# A nanobody and an SRPBCC domain-containing protein

The target is an SRPBCC domain-containing protein from Bacteroidota, or possibly one domain of it: MKIPDKPVGLTKDAGWQFGLRKTVPYSLEAVWDFLFSAEGLKHWLGALEEELEIKKPFKTNEGVEGMIRLLTPYSHVRMSWKKNGWENISTVQVRVLNNGEKTTISFHHEKLLNEQQREEVQEYWNEKMTALETALAKTFEPK

The starting binder is a nanobody (VHH): EVQLVESGGGLVQAGGSLRLSCVASGITGKSPSWAWYRQPPGNERDWVATIYLAIRSYADSVKGRFTVSRDNAKNTLYLQMNSLEPEDTATYYCWDLTYRIWGQGTLVTVSS

Computed backbone of the complex, before any changes:
């Protein structure tokens, strides 16, 4: 794969955090390719007004502002994430992991300001994971 | 057999625009990653832009001037080049990372 960034640096401060994992019965390559396809991005990142570009700020129709800081193909992405109305910028990591012939999708959200923000993203990511599971099924399973 | 064929090169004055195309033939699956490279006369081949699924990246020297895009129905990769400068003069190649193949190149000459 030609987009070759090595993992760089560790975040210095995790803050309040939320994590969510789900194992789906598809190969890692298939899941990763879907997550970063135009269709897949709509389900978890949101609909974008402009083309997604590494290290370029984006804004979704749901009012999320962010920027991809690091993309390691078939492994993970790290990005900044700020919901409309927040005074702080948080960090999201999306990772895929082999689990036999299946794949675990992991969302990890850190640098949340307080418990209220953690509760907001918990609800948000649960909805997105459900949408992803449905979309993956429609894509890879016949009828 | 898999082939990549670039087209759209030519002579253009500085400040002008060109749109390059790279058509893939013989491919039954879609490559997740395609790239444009360029080789200035007498120099090594330099990376220009990559499209990876729905994500794009660009060399600093072309950011804001060049746009990569793809049309999966036509198995075609595009490079829209605006505000061309003499330093953009090169043979432009497309590269398919999945099949590890190069096209034969298309020459772009930017005159001052």
């Amino acid at each position: 794969m030609k987009i070759p960034d090595k993992p760089v640096g560790l975040t210095k401060d995790a803050g309040w955090q939320f994590g969510l994992r789900k194992t789906v019965p598809y190969s890692l390559e298939a899941v990763w390719d879907f997550l970063f396809s135009a269709e897949g991005l709509k389900h978890w990142l949101g609909a974008l007004e402009e083309e997604l570009e590494i290290k370029k700020p984006f804004k979704t129709n749901e009012g999320v502002e962010g920027m991809i800081r690091l993309l390691t193909p078939y492994s993970h992405v790290r990005m900044s994430w700020k919901k409309n109305g927040w005074e702080n910028i948080s960090t999201v990591q999306v990772r895929v992991l082999n689990n036999g012939e299946k794949t675990t999708i992991s969302f990890h959200h850190e640098k949340l300001l307080n418990e209220q923000q953690r509760e907001e993203v918990q609800e948000y990511w649960n909805e997105k994971m459900t949408a992803l599971e449905t979309a993956l099924a429609k894509t890879f399973e016949p009828k | 057999e898999v082939q990549l064929v670039e087209s759209g090169g030519g002579l253009v004055q500085a400040g002008g625009s060109l749109r390059l195309s790279c058509v893939a033939s013989g491919i039954t699956g879609k490559s997740p990653s395609w790239a444009w490279y360029r080789q200035p006369p007498g120099n090594e081949r330099d990376w220009v832009a990559t499209i990876y699924l729905a994500i794009r990246s660009y060399a600093d020297s072309v950011k804001g001037r060049f746009t990569v895009s793809r049309d999966n129905a036509k198995n075609t990769l595009y490079l829209q080049m605006n505000s061309l400068e003499p330093e953009d003069t090169a043979t432009y190649y497309c590269w398919d990372l999945t099949y590890r193949i190069w096209g034969q190149g298309t020459l772009v000459t930017v005159s001052s």

The site combines helical residues of the target (Trp32, Asp33, Phe36, Ala38, Leu41), strand residues (Ile68, Leu71) and loop residues (Ser37, Glu51 to Lys55, Pro73, Tyr74). The nanobody meets it through CDR2. Binder Tyr52, Leu53 and Ala54 lie between target Pro73 and the helical region, while binder Ile55, Arg56 and Tyr58 run along the target loop that carries Glu51 to Ile54.

All structures and binding changes described here are computed, and none has been confirmed by measurement. Residues are numbered sequentially along each chain, without an antibody numbering scheme. Mutations are always in the binder, and each mutant is compared with the current lead, initially the starting sequence.

## The CDR2 contact patch and its surroundings

Ala54Gln is predicted to leave the binder holding the target less tightly. In the lead, binder Ala54 forms a backbone-to-backbone hydrogen bond with target Phe36 and rests against target Ser37 and Ala38. So close an approach of the main chains may leave room for a methyl group but little more. The glutamine mutant has no reliably modelled binding geometry, and alanine stays.

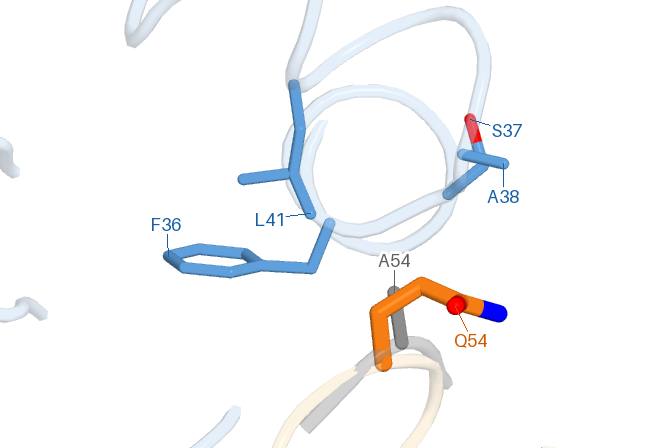
Ala54Gln beside target Phe36, Ser37, Ala38 and Leu41, with the old side chain in gray, the new one in orange and the target's residues in blue. These views use one predicted model apiece and draw its polar contacts as dashes; a bond that most other predictions lack is treated as absent in the text.

For Leu53Ile, the computed effect on binding is unfavorable. Binder Leu53 lies against target Asp33 and Phe36, whereas the isoleucine mutant cannot be placed on the target with confidence. The two side chains are isomers, but isoleucine branches next to the backbone, which suggests that shape matters here as well as hydrophobicity. Leucine is kept.

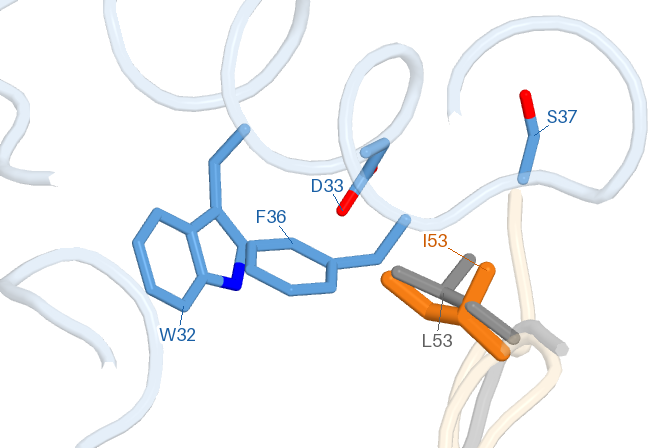
Leu53Ile near target Trp32, Asp33, Phe36 and Ser37.

Once Leu97Ile is in the sequence, affinity is expected to be about the same. This position is in CDR3, and neither side chain maintains contact with the target. A salt bridge appears elsewhere, between binder Lys30 and target Asp33, but brings no clear advantage. The mutation is not adopted.

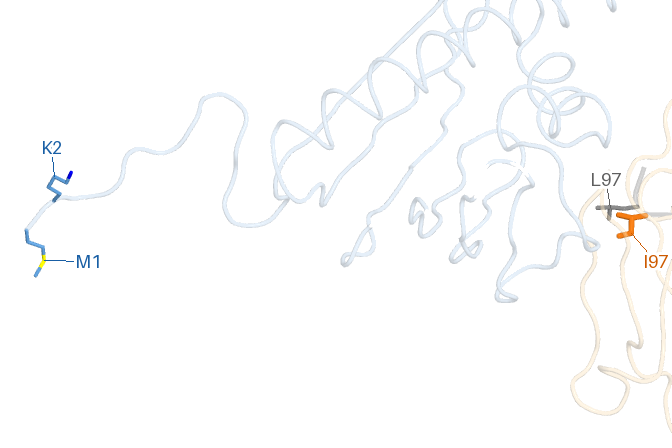
Leu97Ile, shown with target Met1 and Lys2.

In predicted binding, the Ile55Pro variant is impaired. Binder Ile55 fills a hydrophobic patch formed by target Phe36, Leu52 and Ile54. Proline has less reach, lacks a backbone NH and restricts the main chain, so it may disturb both this packing and the neighboring hydrogen bonds. No dependable model of the complex emerges, and the lead retains isoleucine.

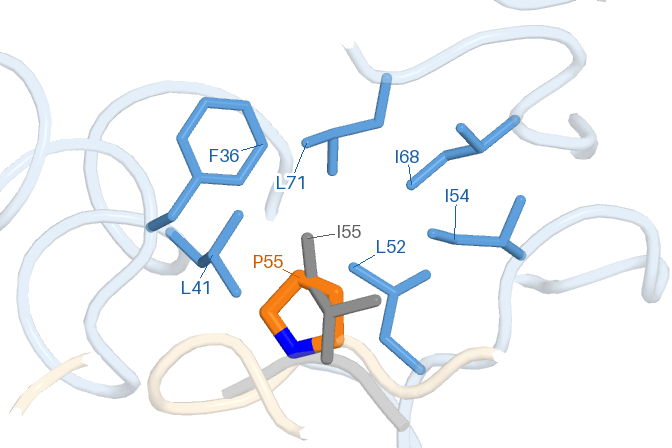
Ile55Pro among target Phe36, Leu41, Leu52, Ile54, Ile68 and Leu71.

Ala54Arg probably loosens the binder's hold, according to the calculation. The close fit of alanine against target Ser37 and Ala38 gives way to an uncertain placement of the whole nanobody. Arginine is long and charged, and its size alone could keep the backbone away from target Phe36. It is set aside.

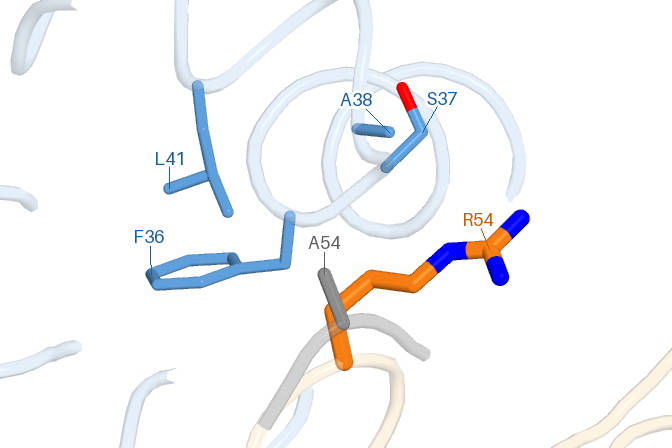
Ala54Arg beside target Phe36, Ser37, Ala38 and Leu41.

The prediction for Leu53Lys is likewise unfavorable. A lysine might seem a natural partner for target Asp33, but the mutant yields no trustworthy bound structure in which to find such a pair. Leucine also covers the ring of target Phe36, and its branched nonpolar end presumably does that better than a flexible, charged chain. The lead is unchanged.

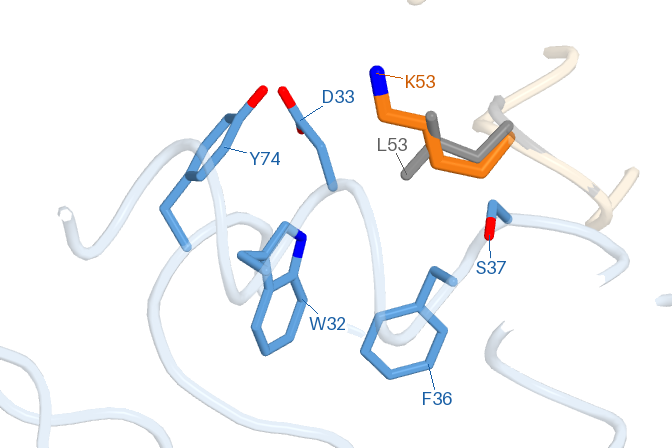
Leu53Lys near target Trp32, Asp33, Phe36, Ser37 and Tyr74.

With Thr50Tyr in place, computed affinity is essentially unchanged. Binder Thr50 makes no lasting contact with the target, and the much larger tyrosine only grazes target Pro73. Such a glancing touch probably buries too little surface to matter, and threonine remains.

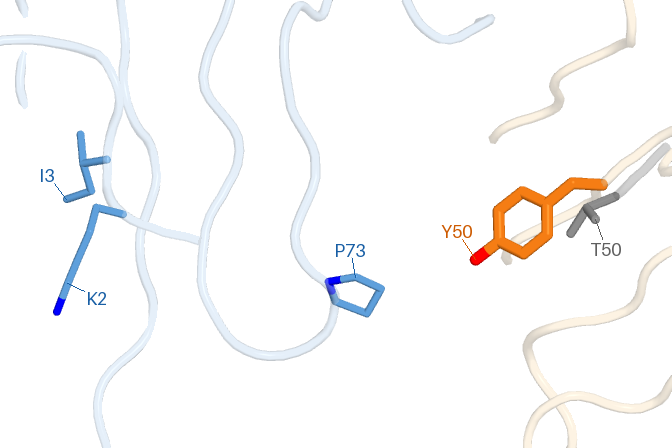
Thr50Tyr, shown with target Lys2, Ile3 and Pro73.

Binding of the Ala54Tyr variant is predicted to suffer. Where alanine tucks against target Ser37 and Ala38, tyrosine brings a broad, rigid ring, and the bound arrangement becomes uncertain. Crowding is again a plausible cause, and the mutation is dropped.

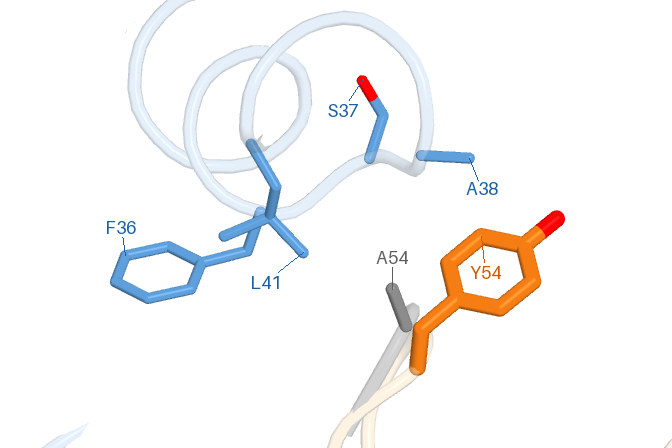
Ala54Tyr beside target Phe36, Ser37, Ala38 and Leu41.

Ala54Leu is also expected to leave the binder less tightly bound. Leucine preserves the nonpolar character of alanine, yet no convincing complex replaces the original fit around target Phe36. Polar, charged, aromatic and aliphatic replacements have now all fared worse, which points to their common feature, greater size. The starting sequence is still the lead.

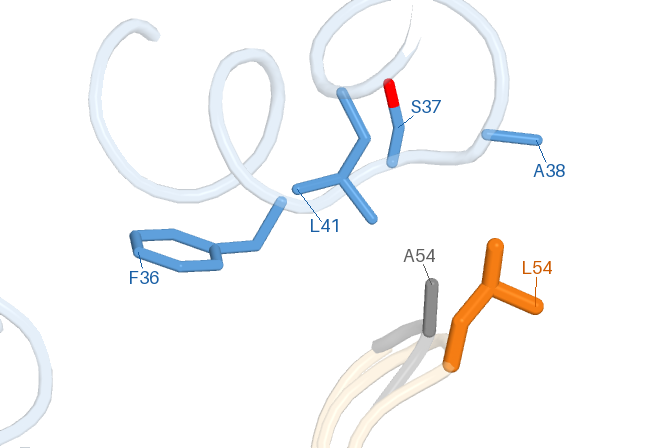
Ala54Leu beside target Phe36, Ser37, Ala38 and Leu41.

## CDR3 and the contact at target Phe36

For Leu97Asp, the computed verdict on binding is favorable. Like leucine and isoleucine at this CDR3 position, aspartate has no persistent contact with the target, so the contacts do not explain the gain. An indirect effect of charge or loop conformation is possible but unproven. This mutant becomes the current lead.

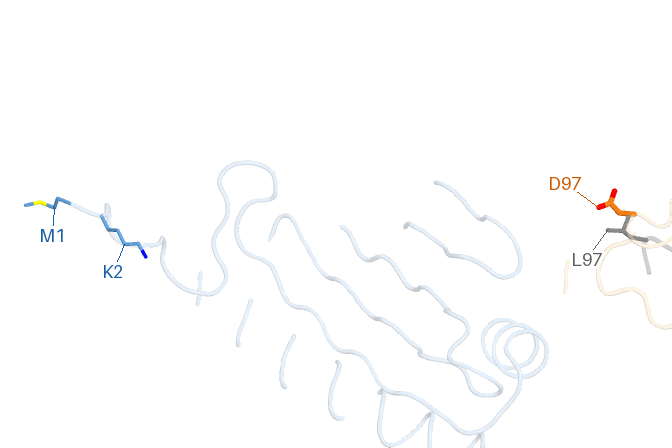
Leu97Asp, shown with target Met1 and Lys2.

Once Ala54Gln is added to the Asp97 lead, predicted affinity is lower. Alanine still makes its backbone hydrogen bond to target Phe36 in this lead, while glutamine again leaves the docking unresolved. The CDR3 change apparently does nothing to make room here, and alanine is retained.

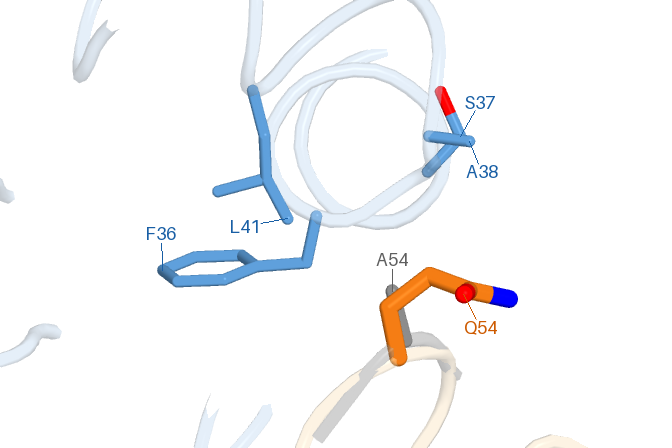
Ala54Gln near target Phe36, Ser37, Ala38 and Leu41.

On the same background, the Ala54Leu variant is severely impaired in predicted binding. The snug contact with target Ser37 and Ala38 is again replaced by a model too uncertain to interpret. The result agrees with a size limit at this position, and the lead carries only Leu97Asp forward.

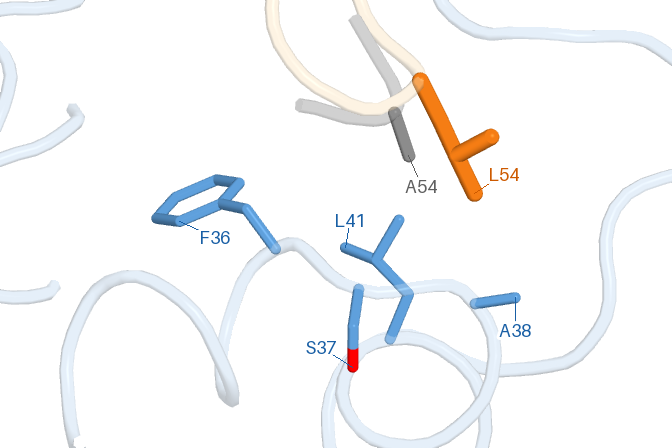
Ala54Leu near target Phe36, Ser37, Ala38 and Leu41.

## Along CDR2, from the acidic loop to Trp32

Arg56Leu is predicted to leave the binder gripping the target more tightly. Binder Arg56 packs against target Glu51 and forms a salt bridge with it, while its backbone hydrogen-bonds to the backbone of target Leu52 and Ile54. Leucine gives up the salt bridge, keeps the backbone pairing and lies against both target Glu51 and Glu53. Nearby, binder Ile55 now reaches target Leu71, and binder Ser57 meets target Ile54.

An exposed salt bridge is often worth little, because water competes for both charges and the long side chains lose mobility. Leucine may instead cover the nonpolar stems of the glutamates and let the segment settle closer. It joins Asp97 in the current lead.

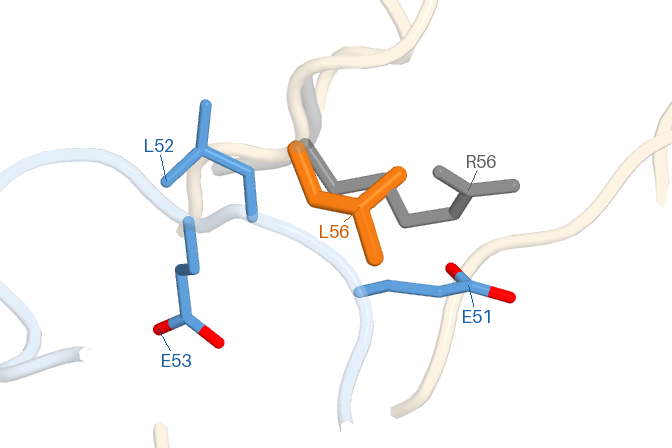
Arg56Leu against target Glu51, Leu52 and Glu53.

The calculated effect of Tyr52Val on binding is unfavorable. Binder Tyr52 hydrogen-bonds to target Trp32 and packs against target Leu71 and Pro73. Valine keeps that packing, and binder Leu53 gains a contact with target Trp32, but a purely aliphatic side chain cannot supply the hydrogen bond. Losing that bond, or the flat ring that presents it, probably accounts for the decline. Valine is not adopted.

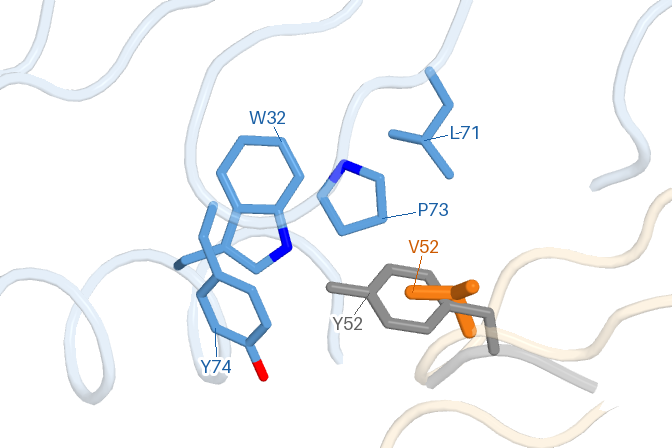
Tyr52Val near target Trp32, Leu71, Pro73 and Tyr74.

When Ala54Gln is introduced into the Leu56/Asp97 lead, expected affinity is much lower. This time the complex can be modelled: glutamine preserves the backbone hydrogen bond to target Phe36 and the contacts with target Ser37 and Ala38, and adds packing against target Phe36 and Leu41. These contacts alone do not explain the loss. One reading is that the larger side chain fits only with strain, perhaps also burying its amide without a partner. Alanine stays.

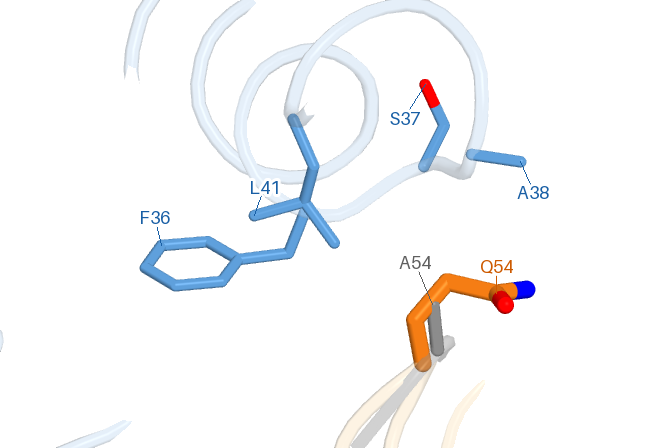
Ala54Gln against target Phe36, Ser37, Ala38 and Leu41.

In computed binding, the Tyr52His variant is greatly improved. Histidine keeps the hydrogen bond to target Trp32 and the packing on target Pro73, while exchanging the contact with target Leu71 for one with target Tyr74. Taken with the valine result, this suggests that the position benefits from a ring able to hydrogen-bond, and that the compact imidazole fits better than the longer phenol. His52 is carried into the current lead.

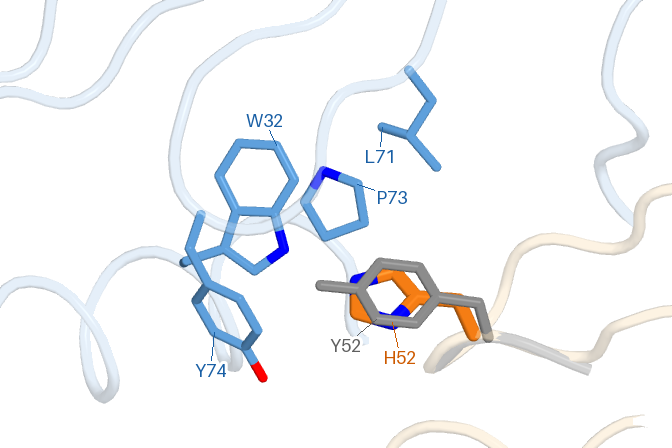
Tyr52His near target Trp32, Leu71, Pro73 and Tyr74.

Ile55Trp is predicted to leave the binder far less tightly bound. In this lead, binder Ile55 nestles among target Phe36, Leu52, Ile54, Ile68 and Leu71. Tryptophan adds a hydrogen bond to the backbone of target Phe36 and reaches target Leu41 and Val77, but loses target Ile54. The indole may be too bulky to enter without shifting the segment away from the target loop. With proline also unfavorable, the pocket seems matched to a medium-sized aliphatic side chain, and isoleucine is kept.

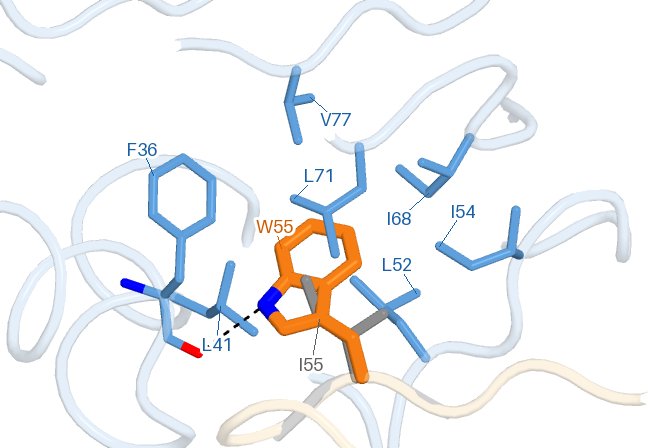
Ile55Trp among target Phe36, Leu41, Leu52, Ile54, Ile68, Leu71 and Val77.

## The assembled interface

The best design overall is Tyr52His/Arg56Leu/Leu97Asp, which has a confidently modelled interface and is predicted to bind far better than the starting nanobody: EVQLVESGGGLVQAGGSLRLSCVASGITGKSPSWAWYRQPPGNERDWVATIHLAILSYADSVKGRFTVSRDNAKNTLYLQMNSLEPEDTATYYCWDDTYRIWGQGTLVTVSS

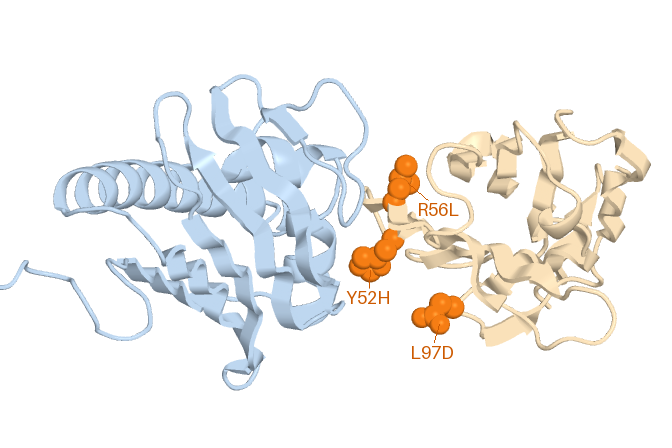
The whole final complex, with the target in pale blue, the binder in pale orange and the side chains that differ from the start as orange spheres.

The predictions favor an interface carried by binder residues 52 to 58 of CDR2, secured by backbone hydrogen bonds from position 54 to target Phe36 and from position 56 to target Leu52 and Ile54. At binder position 52 they favor histidine, a small ring that hydrogen-bonds to target Trp32 and packs against target Pro73 and Tyr74. Position 53 is best served by leucine over target Trp32, Asp33 and Phe36, position 54 by the small side chain of alanine, and position 55 by isoleucine in the hydrophobic pocket.

At binder position 56, leucine is preferred to arginine despite the acidic surroundings. Binder Ser57 and Tyr58 extend the contact along target Ile54 and Glu53, though neither is varied here. Aspartate is favored at binder position 97, for reasons the contacts do not reveal.

The changes to avoid, on these predictions, are larger side chains at 54, isoleucine or lysine at 53, proline or tryptophan at 55, and valine at 52, which forfeits the hydrogen bond. Additional contacts and complementary charges appear to count for less on this target than side chains that fit the available space and preserve the close pairing of the backbones.